Student: What is the target?

Tutor: It is a Streptomyces protein of the WXG100 family, associated with type VII secretion, and the sequence may cover just one domain. The site is a helical surface with an adjoining loop, where aromatic side chains lie among charged ones.

Student: Here is the target sequence: MAHTIDELVELQRAADAAQAELQRVQKAFGRPTEGRWAAEQHTEWETAFRAWSDLSRQVQLAITEHAESEGTSRGELEAEVQRRARQPEQDGPGGE

And the starting design, a 68-residue minibinder: QRRYKFRNEEEYEEALDDAQDQHYDFLSWYNELKRRGGGSEFSPFDEEELESMAEALEQRLEAIRRAR

Here is the predicted structure of the unmutated complex.
């Protein structure tokens, strides 16, 4: 099923948020070589990694499907979706 | 630090298989990134972050094996 561009942007934002969470977890736990992580730390990191990996795969497949259905450049669509996802969402007219 | 504990061989093997699959998924993703012409400039993570991911996956495998 093809996604609209707005839906691709929303999915990309979810993937970006999962990426940020994974980065937060890694920063909080420190390098594994600097000290052994507890099993619970590995579980939390694994959850964050899988969430990011799953969302990243989902958005990449959705971008490919949209580009194919519209007959447009996948690379250009991906760049535009990523560009829009980096923009802050507006809460209202004065959200500057 | 809390270590893995497994009740039986089947639980251990399932955990090990899961950790190996995750490690394989990471390597597959990383190799695809590099194949697309990506070095550090095409990765969403910097080199230190990527090294930390590899370390975490390797340490998890070692921790599971140690608890057998």
């Amino acid at each position: 099923m093809a996604h609209t561009i707005d839906e691709l942007v929303e999915l990309q934002r979810a993937a970006d948020a999962a990426q940020a969470e994974l980065q937060r977890v890694q920063k909080a736990f420190g390098r594994p070589t600097e000290g052994r992580w507890a099993a619970e730390q590995h579980t939390e990191w694994e959850t964050a990694f899988r969430a990011w990996s799953d969302l990243s795969r989902q958005v990449q497949l959705a971008i490919t499907e949209h580009a194919e259905s519209e007959g447009t450049s996948r690379g250009e669509l991906e760049a535009e979706v990523q560009r829009r996802a980096r923009q802050p969402e507006q809460d209202g007219p004065g959200g500057e | 630090q809390r270590r893995y504990k497994f009740r039986n061989e089947e639980e251990y093997e399932e955990a090990l298989d899961d950790a190996q699959d995750q490690h394989y998924d990471f390597l597959s993703w990383y190799n695809e990134l590099k194949r697309r012409g990506g070095g550090s400039e095409f990765s969403p993570f910097d080199e230190e972050e990527l090294e930390s991911m590899a370390e975490a996956l390797e340490q998890r495998l070692e921790a599971i094996r140690r608890a057998r």

How do they fit together?

Tutor: The structures and binding effects here all come from computation, not measurement. The binder's first helix rests on target Phe49 and Trp52. Its second helix covers target Trp45 and the loop bearing Arg31, Pro32 and Trp37. Between these helices, binder Phe45 lies against target Leu22 and Trp52.

Student: What does the binder substitution A56I do?

Tutor: It is predicted to be beneficial, and becomes the best design so far. In the second helix, alanine already touches target Trp37 and Trp45. Isoleucine keeps both and reaches Pro32, probably filling this hydrophobic patch better. The binder's N-terminal contacts also shift, with Arg3 pairing with target Glu46.

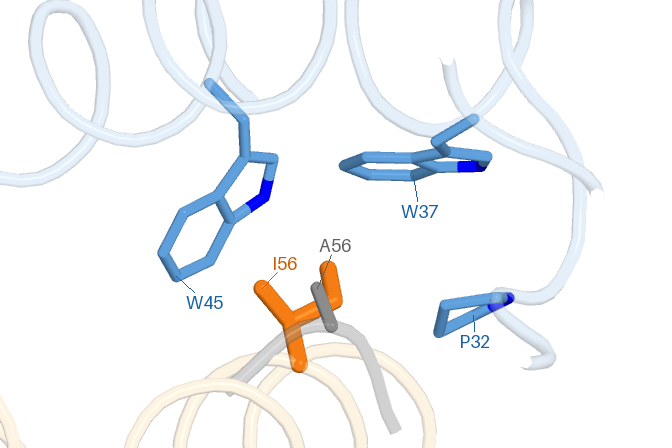
A56I near target Pro32, Trp37 and Trp45, with the old side chain gray, the new one orange and target residues blue. Only one of the repeated predictions is pictured each time, with dashes for its possible hydrogen bonds; the text goes by what most predictions agree on, which may be fewer bonds.

Student: And D25I+R66H on top of that?

Tutor: That is a large predicted loss, with no reliable bound arrangement. Binder Asp25, in the first helix, has a salt bridge to target Arg57 that isoleucine cannot make. Binder Arg66 has no consistent contact, so Asp25 is the likelier cause, though neither is tried alone.

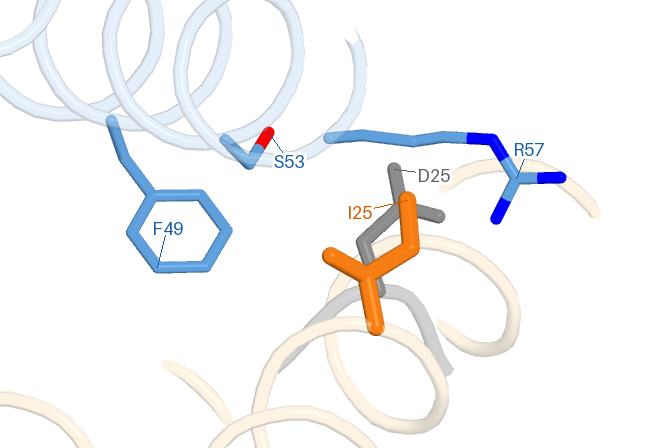
D25I beside target Phe49, Ser53 and Arg57.

Student: What about R3Q+D18A?

Tutor: It is far inferior by the score. Two salt bridges disappear: binder Arg3 to target Glu46, and binder Asp18 to target Arg50. Neither neutral replacement holds a contact, so lost charge pairing may be responsible.

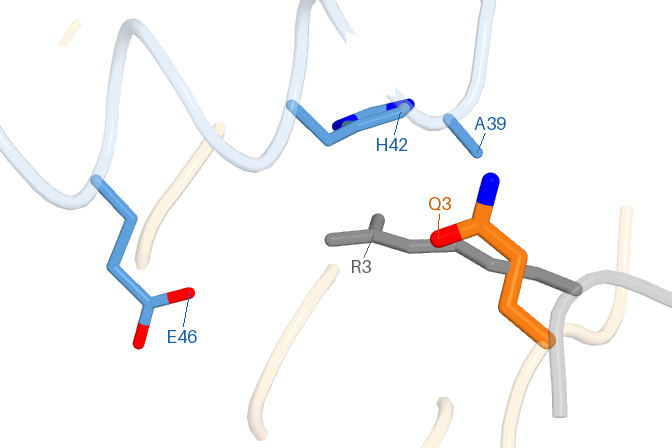
R3Q beside target Ala39, His42 and Glu46.

Student: How does R3H+R36T+E51Q fare?

Tutor: The model finds it much less likely to bind, and cannot place it confidently. The substitutions remove the charges with which binder Arg3, Arg36 and Glu51 pair with target Glu46, Glu78 and Arg31, respectively. Their individual costs cannot be separated.

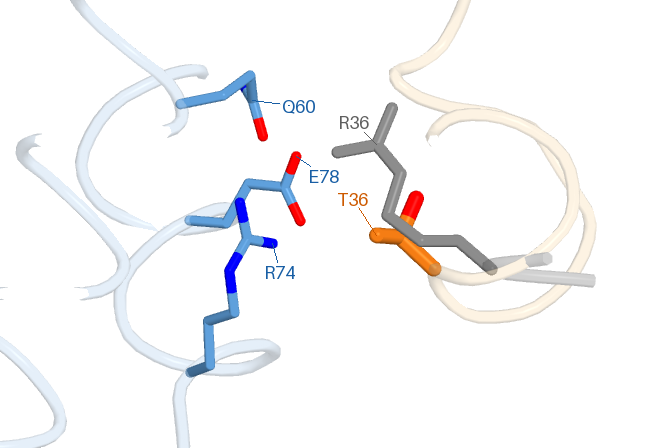
R36T beside target Gln60, Arg74 and Glu78.

Student: What happens with P44A+F45Y+I64L?

Tutor: It is predicted to be strongly deleterious, leaving no dependable pose. In the binder's connecting loop, Pro44 touches target Gln19, and Phe45 nestles among Gln19, Leu22, Gln23 and Trp52. A more flexible backbone or an added hydroxyl could upset that fit. Binder Ile64 makes no lasting contact.

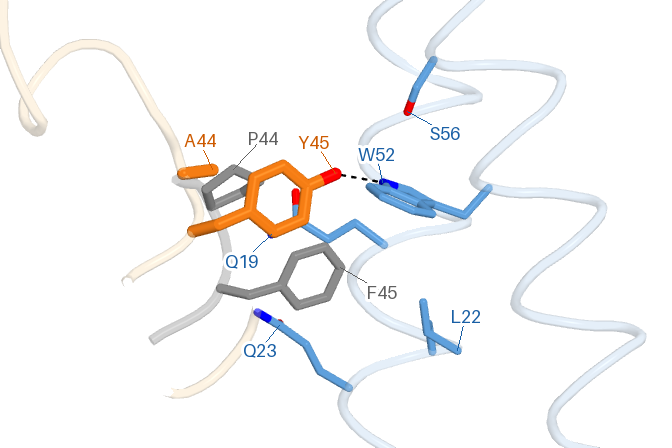
F45Y and P44A near target Gln19, Leu22, Gln23, Trp52 and Ser56.

Student: And E51S+E55Q?

Tutor: This is a predicted gain, and both are carried forward. The two second-helix glutamates give up salt bridges to target Arg31, and Gln55 only grazes target Pro32 and Thr33. Binder Leu57 gains contact with target Phe49, which may help, but the contacts do not clearly explain the result.

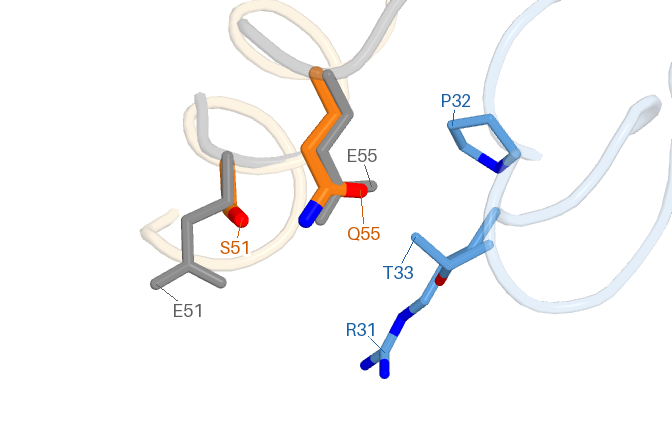
E55Q and E51S near target Arg31, Pro32 and Thr33.

Student: What comes of E48R+S52D+Q55F?

Tutor: Superior by the score, it becomes the best design so far. Binder Asp52 keeps serine's contact with target Pro32 and adds a salt bridge to Arg31, while binder Phe55 lies against target Pro32 and Thr33. Aromatic rings often pack well on proline. Binder Arg48 now touches target Arg31 despite their like charges, so not every substitution need be helping.

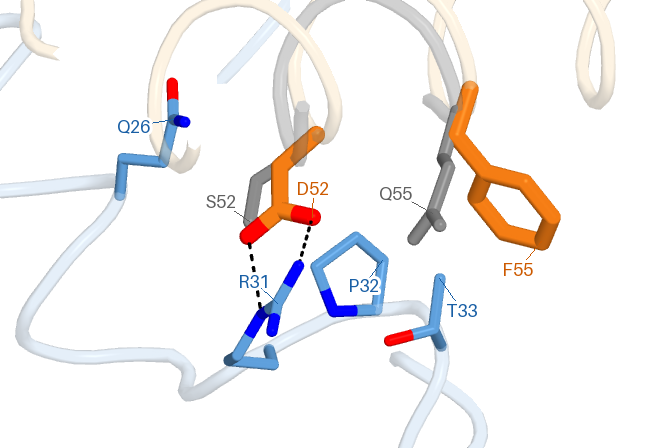
S52D and Q55F near target Gln26, Arg31, Pro32 and Thr33.

Student: How about W29F+D52Y+R60Y?

Tutor: The predicted loss is large, and no convincing complex forms. Binder Trp29, which rests on target Trp52, becomes a smaller ring. The tyrosines cannot reproduce the salt bridges from binder Asp52 and Arg60 to target Arg31 and Glu46. Any of these could matter.

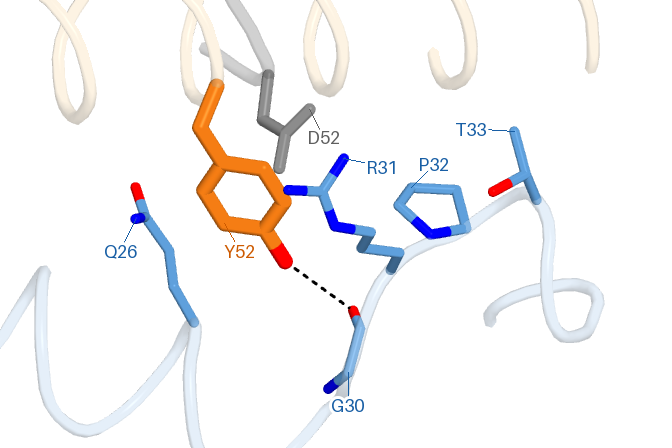
D52Y near target Gln26, Gly30, Arg31, Pro32 and Thr33.

Student: What does Q22Y do alone?

Tutor: It makes the design less likely to bind, by the model. Binder Gln22, in the first helix, touches target Phe49 and hydrogen-bonds to the Glu46 backbone. Tyrosine trades that bond for one to Asp54 and also reaches Arg50 and Ser53, while binder Arg3 leaves target His42. Broader contact does not guarantee a better design.

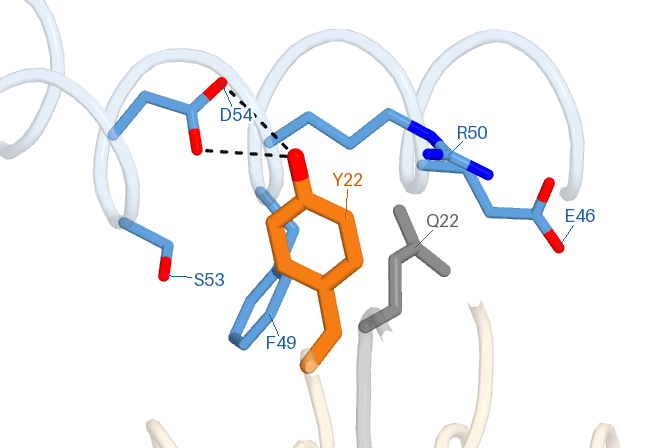
Q22Y beside target Glu46, Phe49, Arg50, Ser53 and Asp54.

Student: And R3L+M53V+I56Y?

Tutor: It is markedly inferior by the score. Binder Leu3 loses arginine's hold on target His42. Binder Met53 spans target Trp45, Phe49 and Trp52, whereas the shorter valine reaches only Trp45. Binder Tyr56 adds hydrogen bonds to target His42 and Glu46, but these apparently cannot compensate.

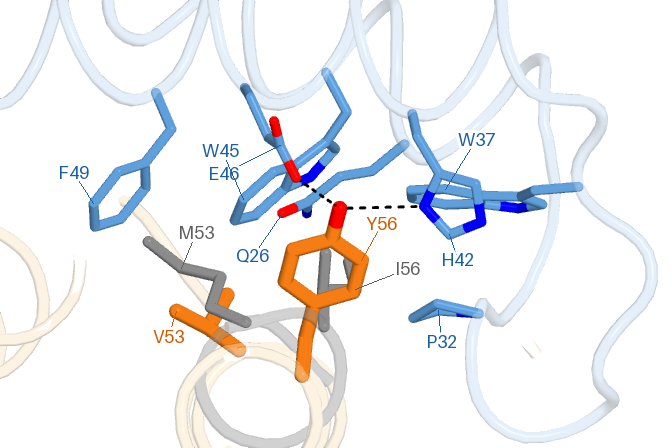
I56Y and M53V near target Gln26, Pro32, Trp37, His42, Trp45, Glu46 and Phe49.

Student: What about Q22Y+P44G?

Tutor: The pair is predicted to be neutral and is not kept. Binder Tyr22 sits as it does alone. Binder Gly44 loses proline's packing on target Gln19, but binder Ser43 gains a backbone hydrogen bond there, and Phe26 reaches target Trp52. The loop change may offset the tyrosine's cost.

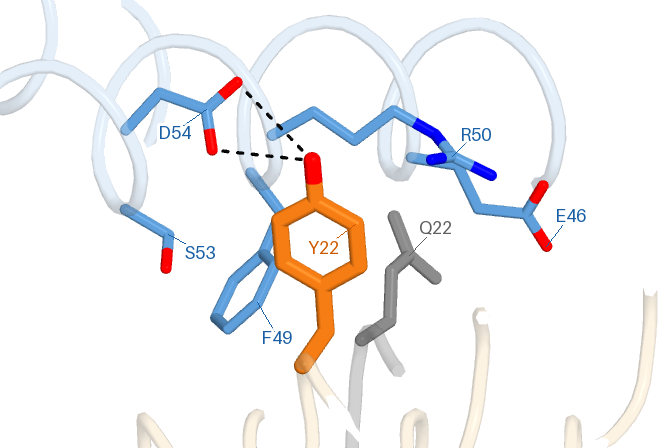
Q22Y near target Glu46, Phe49, Arg50, Ser53 and Asp54.

Student: And D18E+Q22Y+S51E?

Tutor: It is more likely to bind, by the model, and all three are carried forward. Binder Tyr22 now lies on target Glu46, Phe49 and Arg50, with no bond to Asp54. Binder Glu18 lacks aspartate's salt bridge to target Arg50, and the restored Glu51 just brushes target Arg31. Since tyrosine alone is a loss, its value seems to depend on the accompanying substitutions.

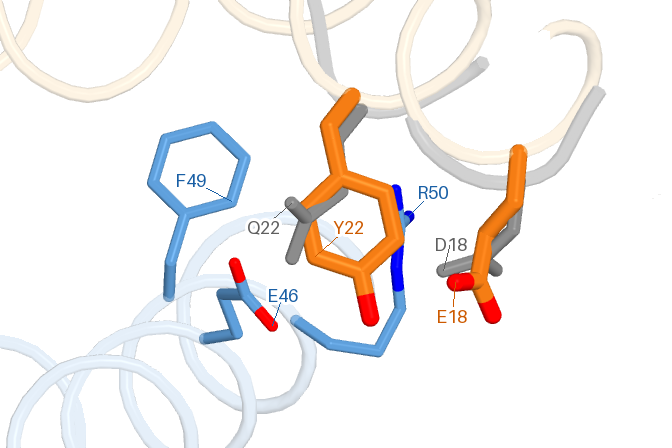
Q22Y and D18E near target Glu46, Phe49 and Arg50.

Student: What does F45Y do by itself?

Tutor: It is predicted to be highly deleterious. The ring keeps its target neighbors and even adds a hydrogen bond to Trp52. However, binder Met53 loses target Phe49, binder Arg36 loses its bond to target Gln60, and binder Tyr22 shifts toward target Asp54. Accommodating the hydroxyl may disturb the wider interface.

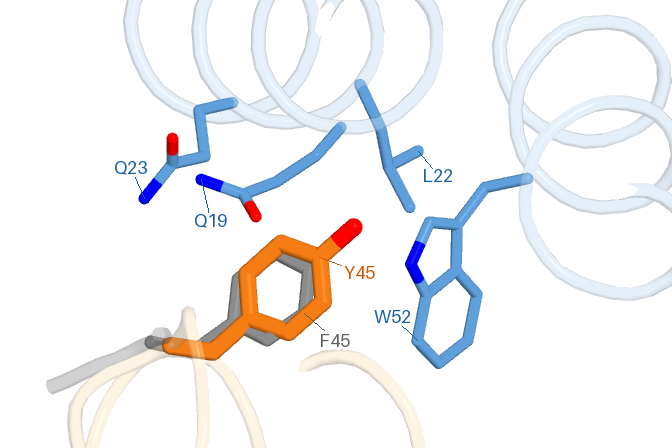
F45Y among target Gln19, Leu22, Gln23 and Trp52.

Student: How does Q1S+R2N+F55E compare?

Tutor: It falls far below the best design so far by the score. The binder's N-terminus loses Gln1's contact with target Arg36, and Arg2's contacts with target His42 and Glu46, including a salt bridge. Binder Glu55 still touches target Pro32 and Thr33, but a carboxylate probably suits that surface less than a ring does.

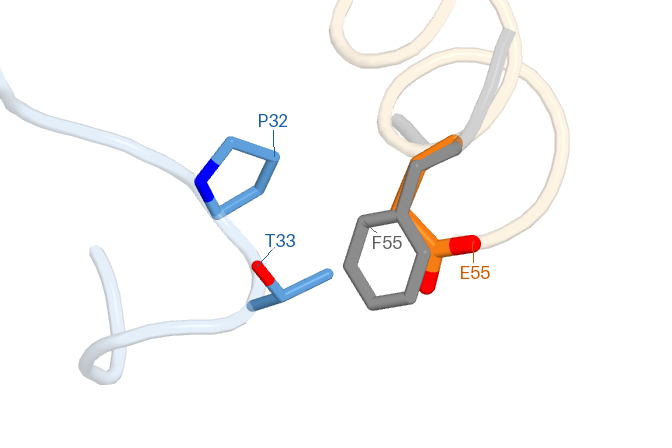
F55E beside target Pro32 and Thr33.

Student: What about R48W+M53Y+I56M?

Tutor: It is much less likely to bind, by the model, and its placement is uncertain. Binder Arg48 beside target Arg31 and binder Met53 among the target's aromatics both become bulky rings, while Ile56 loses its branching near target Trp37. Crowding is plausible, but no new contacts are available to confirm it.

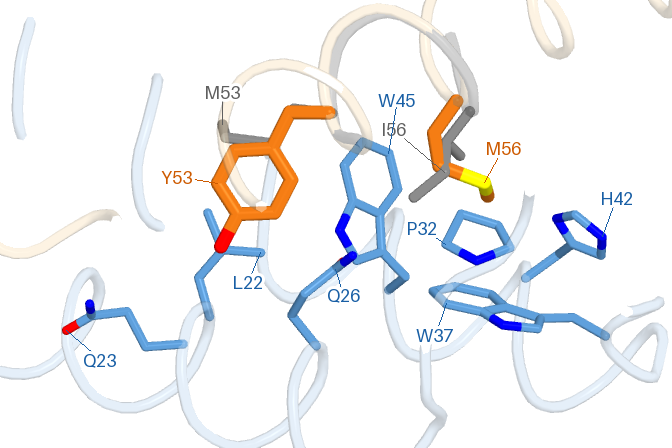
I56M and M53Y near target Leu22, Gln23, Gln26, Pro32, Trp37, His42 and Trp45.

Student: And D52L+Q59N+R60D?

Tutor: These bring a steep predicted loss. Binder Leu52 touches target Gln26 and Pro32 but gives up the Arg31 salt bridge, and binder Asn59 loses a faint contact with target His42. Binder Asp60 faces target Glu46 with the same charge, probably turning attraction into repulsion.

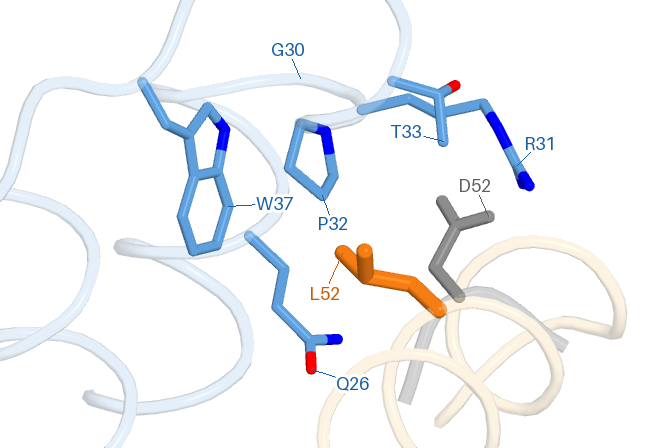
D52L near target Gln26, Gly30, Arg31, Pro32, Thr33 and Trp37.

Student: What happens with Y22E+F55I+I56L?

Tutor: The combination is predicted to be deleterious. Binder Glu22 gains a salt bridge to target Arg50 but gives up the ring's packing, and binder Ile55 no longer reaches target Thr33. Binder Leu56 keeps isoleucine's partners, so reduced packing at the other two positions may explain it.

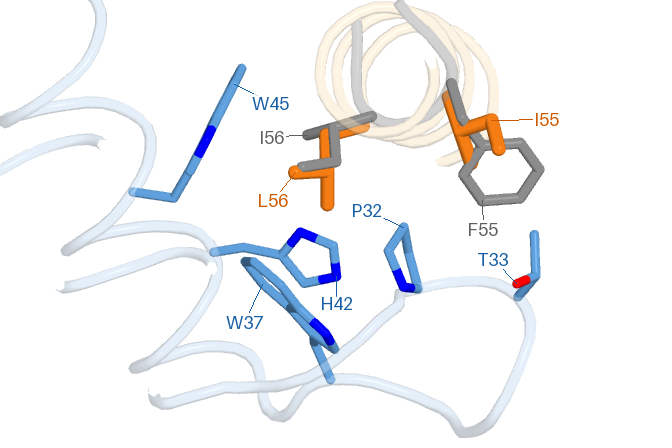
I56L and F55I near target Pro32, Thr33, Trp37, His42 and Trp45.

Student: Which design is best overall?

Tutor: The one carrying D18E+Q22Y+E48R+S52D+E55F+A56I. It is far superior to the start by the score, with a confidently predicted interface.

Its sequence is: QRRYKFRNEEEYEEALDEAQDYHYDFLSWYNELKRRGGGSEFSPFDERELEDMAFILEQRLEAIRRAR

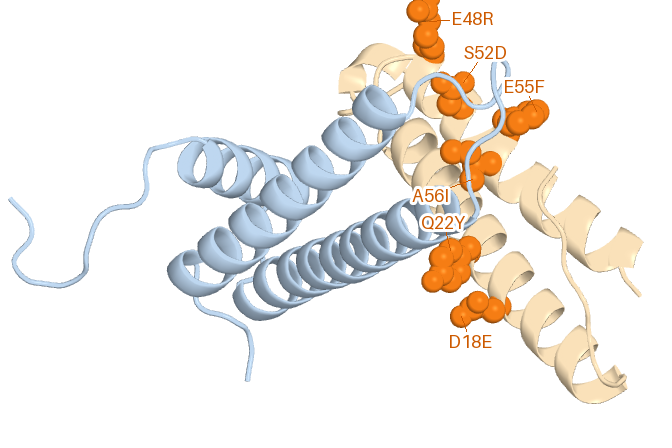
The final complex, with the target pale blue, the binder pale orange and side chains that differ from the start as orange spheres.

Student: So what does this target want from a binder?

Tutor: The predictions favor well-fitted hydrophobic side chains over the target's Trp37, Trp45, Phe49 and Trp52, supplied by binder Phe26, Trp29, Phe45, Met53, Ile56 and Leu57. The clearest evidence is for isoleucine over alanine at 56 and phenylalanine over tyrosine at 45.

Around that core, they favor binder Phe55 on target Pro32, an acid at binder 52 for target Arg31, and arginines at binder 60 and the N-terminus for target Glu46. These preferences rest on combined substitutions, and binder Tyr22 is favored only in the right context.

They argue against shortening or enlarging binder Met53, putting an acid opposite target Glu46, and removing several salt bridges at once, although those from binder 51 and 55 appear dispensable. An extra hydrogen bond is no assurance of better predicted binding when the surrounding packing suffers.